# Fitting a minibinder to a flavin reductase-like protein

A histidine projects from a short helix on the surface of our target, a flavin reductase-like domain-containing protein from Streptomycetaceae. Leucines and a valine line the same helix, while nearby strands and loops add more leucines and several charged side chains. A helical minibinder of 69 residues lies across this mixed surface. Every structure and binding outcome here is computed, and none comes from an experiment.

Target sequence: MNAGFATVVDRLAAPVAVLTVCHDGRTHGTTVSSLTTVSHAPPLLAASLEEGSSFVHLALVEGRFAVNVLSGGQDSVARRFADRDRPAGAAQFDGLAWRRDRYSGAPLLEGALAHYACRVRGSLLVGDHEVLLGLVVRADVGPSGAPLLSYAGELVAGAPRRDVAHAPWVPDSSVIHPKEKEKAAL

Starting binder: PLERLRALLEKLRNTPVSLDQPYRIYQAFMSALRKAQENPKITPEEMAEAQQLHRDFQAALHAFKERSQ

Co-folded model of the target and the binder:
Amino acid sequence: MNAGFATVVDRLAAPVAVLTVCHDGRTHGTTVSSLTTVSHAPPLLAASLEEGSSFVHLALVEGRFAVNVLSGGQDSVARRFADRDRPAGAAQFDGLAWRRDRYSGAPLLEGALAHYACRVRGSLLVGDHEVLLGLVVRADVGPSGAPLLSYAGELVAGAPRRDVAHAPWVPDSSVIHPKEKEKAAL
Amino acid sequence: PLERLRALLEKLRNTPVSLDQPYRIYQAFMSALRKAQENPKITPEEMAEAQQLHRDFQAALHAFKERSQ
Repeated sequence: MNAGFATVVDRLAAPVAVLTVCHDGRTHGTTVSSLTTVSHAPPLLAASLEEGSSFVHLALVEGRFAVNVLSGGQDSVARRFADRDRPAGAAQFDGLAWRRDRYSGAPLLEGALAHYACRVRGSLLVGDHEVLLGLVVRADVGPSGAPLLSYAGELVAGAPRRDVAHAPWVPDSSVIHPKEKEKAAL
Repeated sequence: PLERLRALLEKLRNTPVSLDQPYRIYQAFMSALRKAQENPKITPEEMAEAQQLHRDFQAALHAFKERSQ
């Protein structure tokens, strides 16, 4: 990889999320800045994680996981689950408000903008990352607020436009619609 | 060649239900898969087989959930 690619990649602003999983009472979470929608029908999300990720391993064993889309006030949460020296298992969640997802069993972090309950659809090894695919079986909206974003190596809170009245710009496949949530119900 | 991948898949299938042992096998499998995919001499047929072994490996990992239920 040349230095030009690394410099350009820093300019890709990205949403920050924490993926969570629970298998046999063992919980684990990991921060990603690679979450994206990849399909509307079926409703699929993807995230890229480093090769050999303990999260991907547990998700593949369990078959289910959750996605916690972080708000701008949750930069400390994002840093916690990105820390390679964090404790293993349930101790990762000490001091955080969370509840158990009824589908996946995984922690749903309070304060997130949204939660997705996912069935693992599989994964692909692409270079030095494993892309994990999740079928969204339930999507829930949390409190409104600014998103947490990764940009130029920093975590920043997004800001709404404050000086222009305009129709919302929404690409047709960037959001899991409530109709898809109803169709994806177990 | 793909012999390492095949061996690791077979090892996983014969491993008792314990997350610690499957995780080490998973890490070895992913390392071997990356090496196979980055091999400049890999044929399209071998690449397709590596991808199928990866899917079979994912199914074998999920089978621990069924055996531990």

The binder meets the target with its second and third helices. Each candidate makes one mutation in the best design so far, called the template, and is compared with it.

## 1. What does p.Leu33Lys do?

The binder's Leu33, on the second helix, rests against the target's Leu125. Replacing it with lysine is predicted to diminish binding sharply, and the template stays as it is.

The candidate has no reliable modelled position on the target, so its new contacts cannot be read. A plausible explanation is that lysine brings a charge, which is costly to shield from water, to a spot suited to hydrophobic packing.

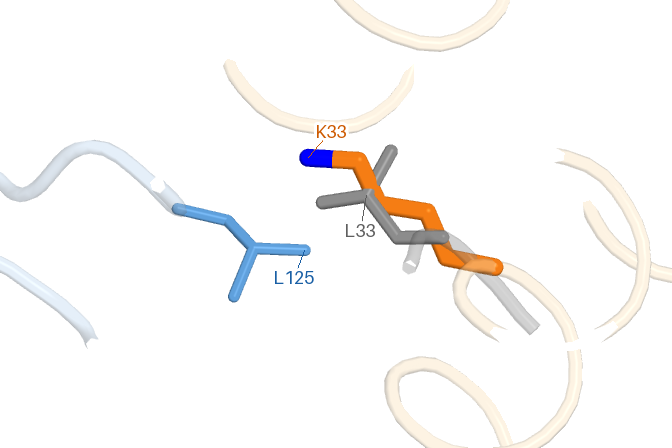
The p.Leu33Lys site beside target Leu125, with the old side chain in gray, the new one in orange and target residues in blue. The close-ups each come from a single predicted structure, whose polar contacts are dashed; the text counts only contacts that most of the models share.

## 2. How does p.Pro22His fare?

Pro22, early in the binder's second helix, only grazes the target's His57. With histidine in its place, the predicted effect is positive, and this candidate becomes the template.

The new His22 forms a hydrogen bond with target His57, although binder Leu61 loses its packing against target Val61. Proline's side chain cannot make hydrogen bonds, so giving the target's histidine a polar partner probably accounts for the gain.

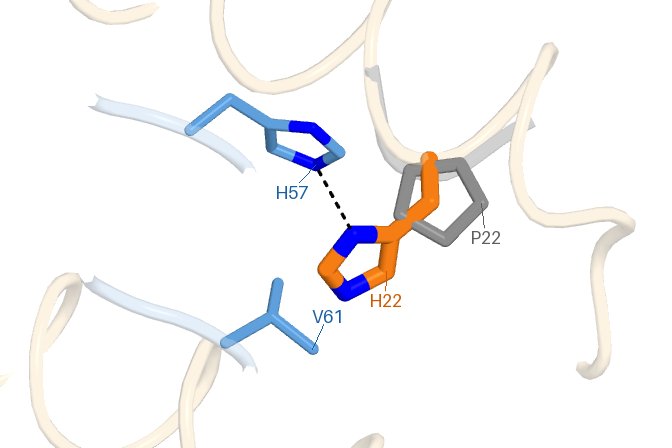
The p.Pro22His mutation, shown with target His57 and Val61.

## 3. What comes of p.Ser31Lys?

Ser31, midway along the binder's second helix, uses its backbone to hydrogen-bond with the target's Glu51. A lysine here leaves predicted binding about the same, and it is not kept.

Lys31 merely brushes Glu51, and the backbone bond is gone. Opposite charges can pair, but no salt bridge forms here, which may be why the added charge earns nothing.

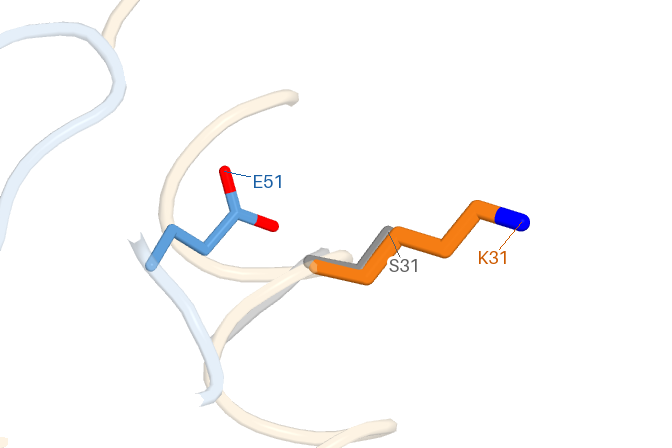
The p.Ser31Lys mutation next to target Glu51.

## 4. What happens with p.Tyr23Phe?

The binder's Tyr23 hydrogen-bonds to the backbone of target Gly52 and Ser54 and lies against Ser53, Ser54 and His57. Phenylalanine removes its hydroxyl group. The predicted effect is neutral, so tyrosine stays.

The ring keeps its packing but loses the hydrogen bonds, and binder Ser31 loses its bond to target Glu51. Meanwhile, binder Gln27 bonds to the Gly52 backbone, and binder Asp20 forms a salt bridge with target Arg26. Either the ring does most of the work or these new contacts offset the losses.

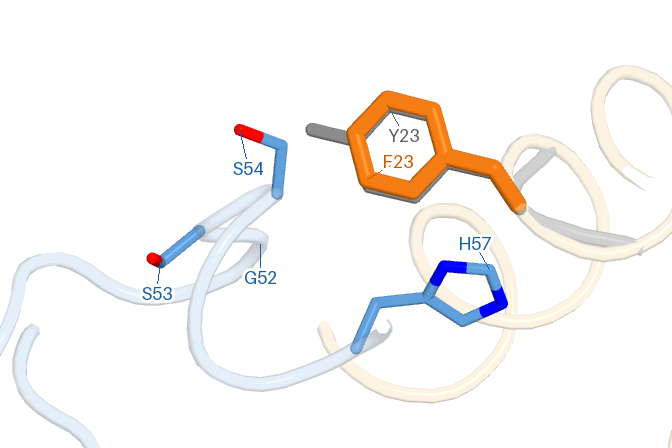
The p.Tyr23Phe mutation among target Gly52, Ser53, Ser54 and His57.

## 5. Where does p.Leu19Ala lead?

Leu19, at the start of the binder's second helix, leans on the target's Arg26 and His57. Trimming it to alanine makes little difference to predicted binding, and the template is retained.

Ala19 hardly reaches Arg26. On the third helix, binder Lys65 loses its packing with target Val61 and its salt bridge with target Glu62. Binder Glu66 gains a salt bridge with target Arg26, though it also approaches the like-charged target Asp24. The rearrangement may compensate for the missing bulk.

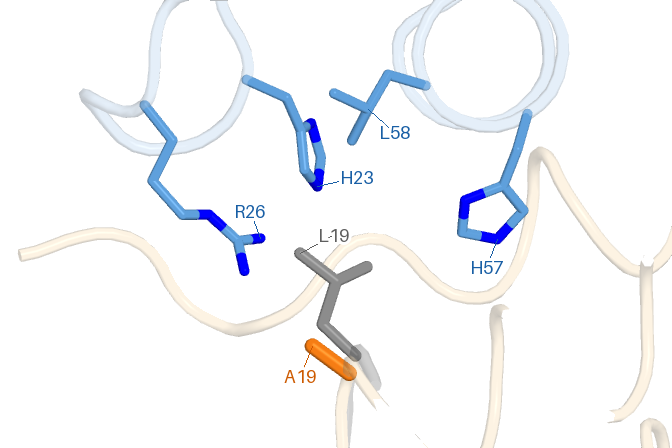
The p.Leu19Ala mutation with target His23, Arg26, His57 and Leu58.

## 6. What is the effect of p.Gln27Leu?

The binder's Gln27 makes only glancing contact with Gly52, in a loop of the target. Leucine is predicted to neither boost nor diminish binding, so it is set aside.

Leu27 does settle against Gly52. Glycine has no side chain, however, and probably offers too little hydrophobic surface to reward a leucine.

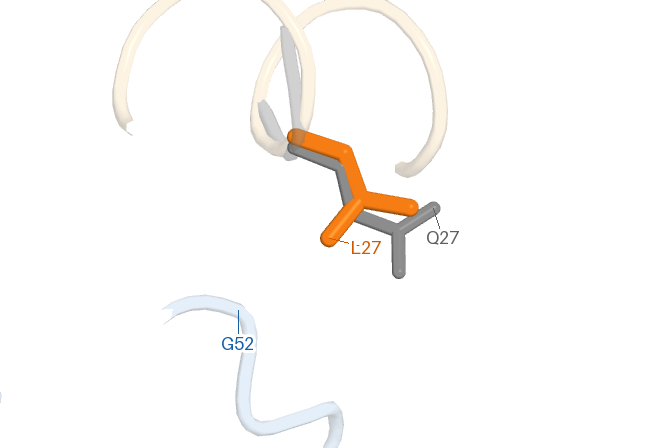
The p.Gln27Leu mutation beside target Gly52.

## 7. What follows from p.Met30Val?

Met30, on the binder's second helix, lies across the target's Leu125 and Glu130. With the shorter, branched valine, predicted binding holds roughly steady, and methionine remains in the template.

Val30 still contacts Leu125 and trades Glu130 for target Glu51. Binder Ser31 loses its bond to Glu51, and binder Arg34 no longer packs against that glutamate. Keeping a nonpolar group on Leu125 may be what counts most.

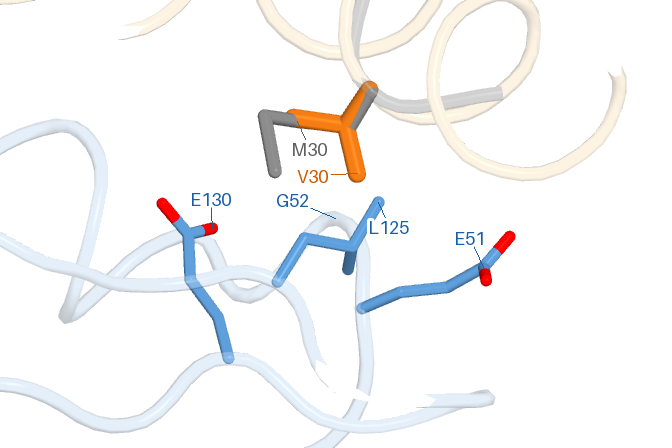
The p.Met30Val mutation with target Glu51, Gly52, Leu125 and Glu130.

## 8. How does p.His62Ile turn out?

On the binder's third helix, His62 hydrogen-bonds to the backbone of target Val61. Isoleucine in this position is predicted to diminish binding, and the candidate is dropped.

Ile62 has no polar side chain group to offer and only skims target Leu60. One turn away, binder Gln58 also loses its packing against target Leu60 and Gly122. The branched, nonpolar residue may fit this spot poorly and unsettle its neighbor.

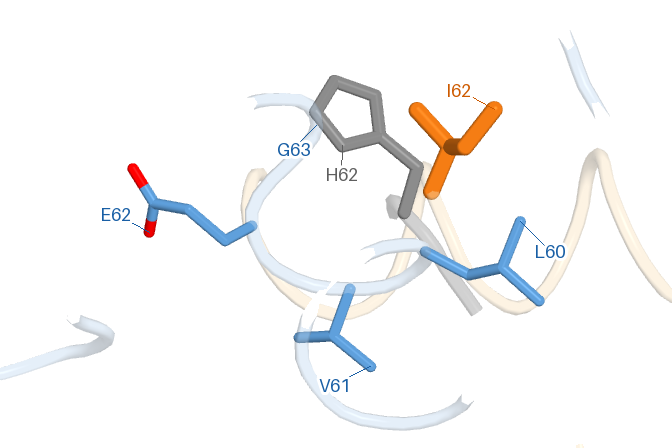
The p.His62Ile mutation near target Leu60, Val61, Glu62 and Gly63.

## 9. What does p.Ser31Asn do?

In the template, binder Ser31 still has its backbone hydrogen bond to target Glu51. Changing it to asparagine has no appreciable predicted effect, and serine stays.

Like lysine, asparagine loses the bond and makes only faint contact with Glu51. Farther away, binder Leu19 picks up packing against target Leu58. The bond at position 31 appears to be dispensable.

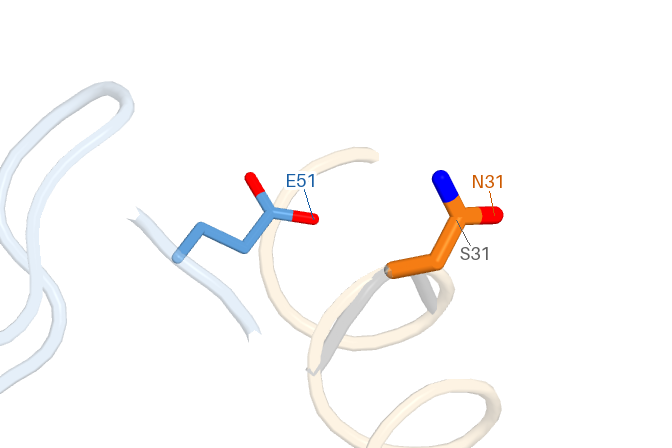
The p.Ser31Asn mutation next to target Glu51.

## 10. What comes of p.His22Thr?

The binder's His22 is hydrogen-bonded to the target's His57. Exchanging it for threonine is predicted to boost binding, and the Thr22 design takes over as the template.

Threonine preserves the hydrogen bond with a smaller side chain. Binder Leu19 gains packing against target Leu58 and Val61, and binder Asp20 forms a salt bridge with target Arg26, while binder Tyr23 gives up its bond to the target's Ser54 backbone. Both histidine and threonine can partner His57, but the more compact residue may let this end of the helix sit more snugly.

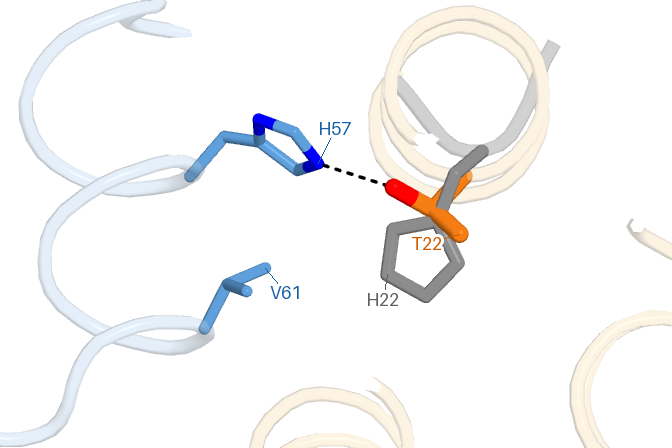
The p.His22Thr mutation, shown with target His57 and Val61.

## 11. How does p.Gln37Met fare?

Gln37, late in the binder's second helix, hydrogen-bonds to the backbone of target Leu125. For methionine the predicted effect is neutral, so the Thr22 template carries on unchanged.

Met37 packs against Leu125 instead of bonding to it. This looks like an even exchange of a polar contact for a hydrophobic one.

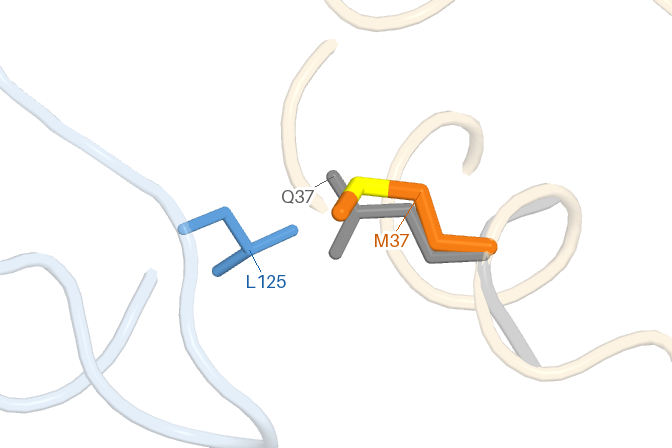
The p.Gln37Met mutation beside target Leu125.

## 12. What happens with p.Arg34Lys?

The binder's Arg34 lies against target Glu51 and Asp128 and forms a salt bridge with Glu51. Predicted binding is much the same with lysine, which is not adopted.

Lys34 stays against Asp128 but loses touch with Glu51. Salt bridges exposed to water often contribute little, and a positive charge near these acidic loops may be enough.

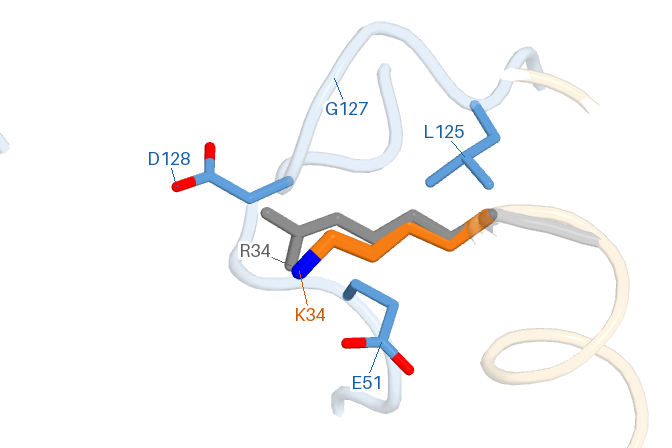
The p.Arg34Lys mutation with target Glu51, Leu125, Gly127 and Asp128.

## 13. Where does p.Tyr26Arg lead?

The binder's Tyr26 sets its ring against target Gly52 and His57 and hydrogen-bonds to Glu130. With arginine, the predicted effect is negative, and tyrosine keeps its place.

The new arginine forms a salt bridge with Glu130 and contacts His57 and Leu60, but leaves Gly52. Binder Gln27 and Arg34 gain packing against target Gly52 and Gly127, respectively. Binder Gln58, however, loses its packing and hydrogen bond with the target's Ser123 side chain, and binder Asp20 loses its salt bridge to target Arg26. The new charge pair apparently cannot make up for the missing ring and the disturbed contacts elsewhere.

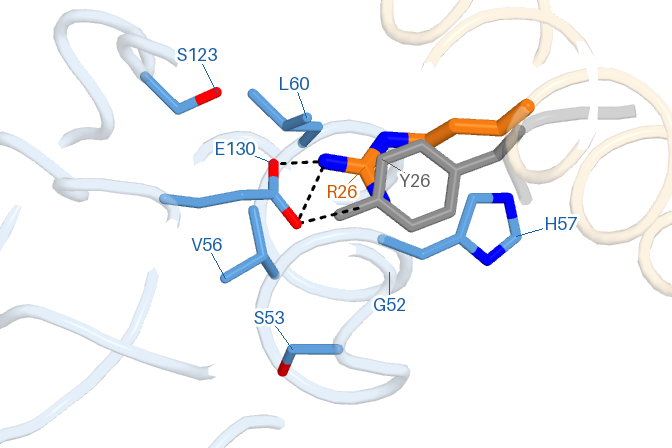
The p.Tyr26Arg mutation among target Gly52, His57, Leu60, Ser123 and Glu130.

## 14. What does p.Tyr23Phe do alongside Thr22?

In this template, binder Tyr23 hydrogen-bonds to the backbone of target Gly52, rests on Ser54 and His57, and bonds to His57 through its own backbone. Phenylalanine again leaves predicted binding essentially level, and it is not carried forward.

Phe23 retains the packing and the bond to His57. As before, binder Gln27 takes over the bond to Gly52. The repeat suggests that the hydroxyl is replaceable, at least when a neighbor can stand in.

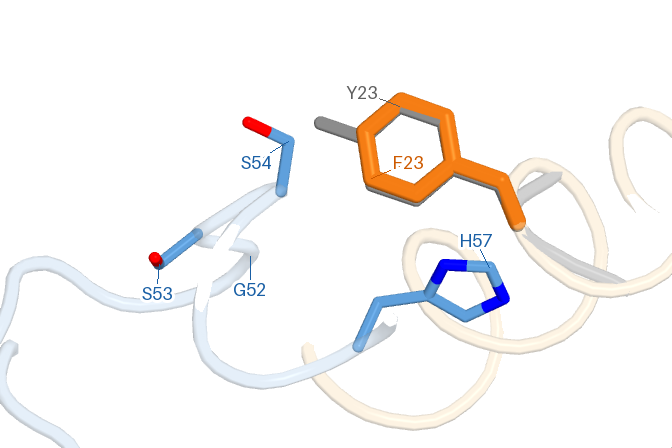
The p.Tyr23Phe mutation in the Thr22 template, with target Gly52, Ser53, Ser54 and His57.

## 15. What follows from p.Ser31Arg?

Binder Ser31 now has only marginal contact with target Glu51. Arginine brings no real change in predicted binding, so the template stands.

Despite its reach and charge, Arg31 is just as loosely associated with Glu51. Together with lysine and asparagine, it suggests that this side chain is poorly placed to engage the target.

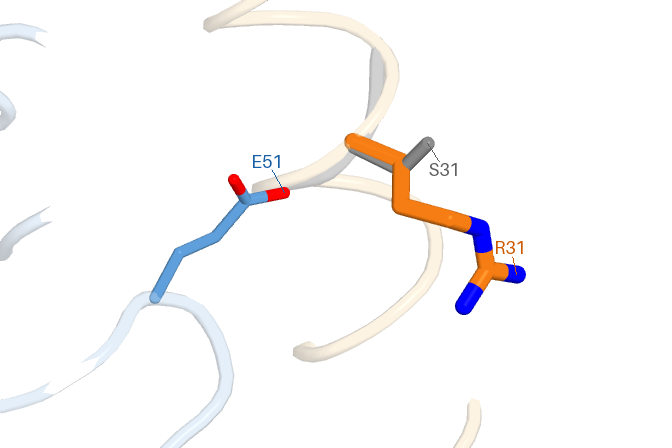
The p.Ser31Arg mutation next to target Glu51.

## 16. How does p.His62Lys turn out?

The binder's His62 still hydrogen-bonds to the backbone of target Val61. Swapping in lysine has a neutral predicted effect, and histidine is retained.

Lys62 loses the bond and only brushes target Leu60 and Val61, while binder Phe64 gains packing against Val61. Lost hydrogen bonding alone therefore seems unlikely to explain the isoleucine result. A flexible polar residue that leaves binder Gln58 undisturbed may be easier to accommodate, though the two mutations are made in different templates.

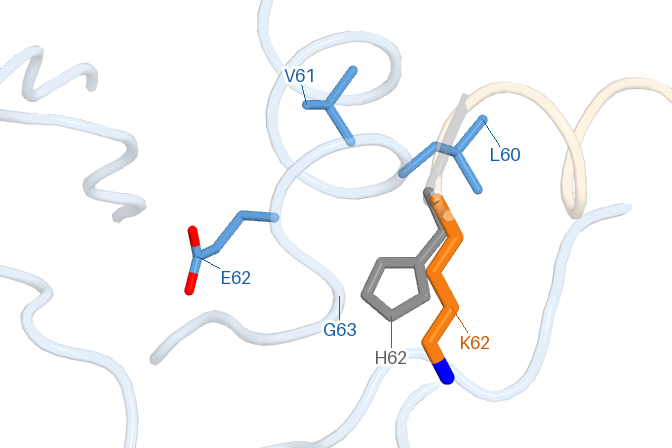
The p.His62Lys mutation near target Leu60, Val61, Glu62 and Gly63.

## What the target wants

The best design overall is candidate 10. It differs from the start only by p.Pro22Thr, reached by way of histidine, yet its predicted binding is much better and its interface is modelled with confidence.

Final binder: PLERLRALLEKLRNTPVSLDQTYRIYQAFMSALRKAQENPKITPEEMAEAQQLHRDFQAALHAFKERSQ

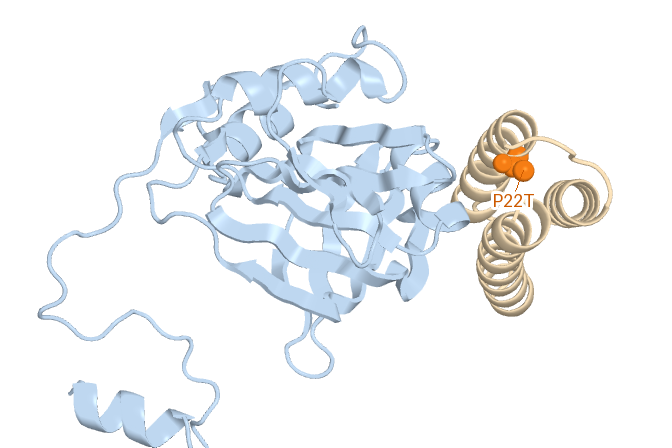
The final complex, with the target in pale blue, the binder in pale orange and the altered side chain, Thr22, as orange spheres.

The predictions favor a binder that surrounds the target's His57. That means a compact hydrogen-bonding residue at binder position 22, an aromatic ring at 23, and tyrosine at 26, where it also reaches target Glu130. Against target Leu125, they favor leucine at binder position 33 and accept methionine or valine at 30.

On the third helix, binder Gln58 bonds to target Ser123, and polar histidine or lysine suits position 62. Gln58 is never mutated, but it loses contacts in two candidates with weaker predicted binding, so it seems worth protecting. Binder His54, Leu61 and Lys65 also line the interface, though their preferences are untested.

Binder positions 19, 27, 31, 34 and 37 tolerate the substitutions tried without a predicted gain. The changes to avoid are lysine at 33 above all, then arginine at 26 and isoleucine at 62.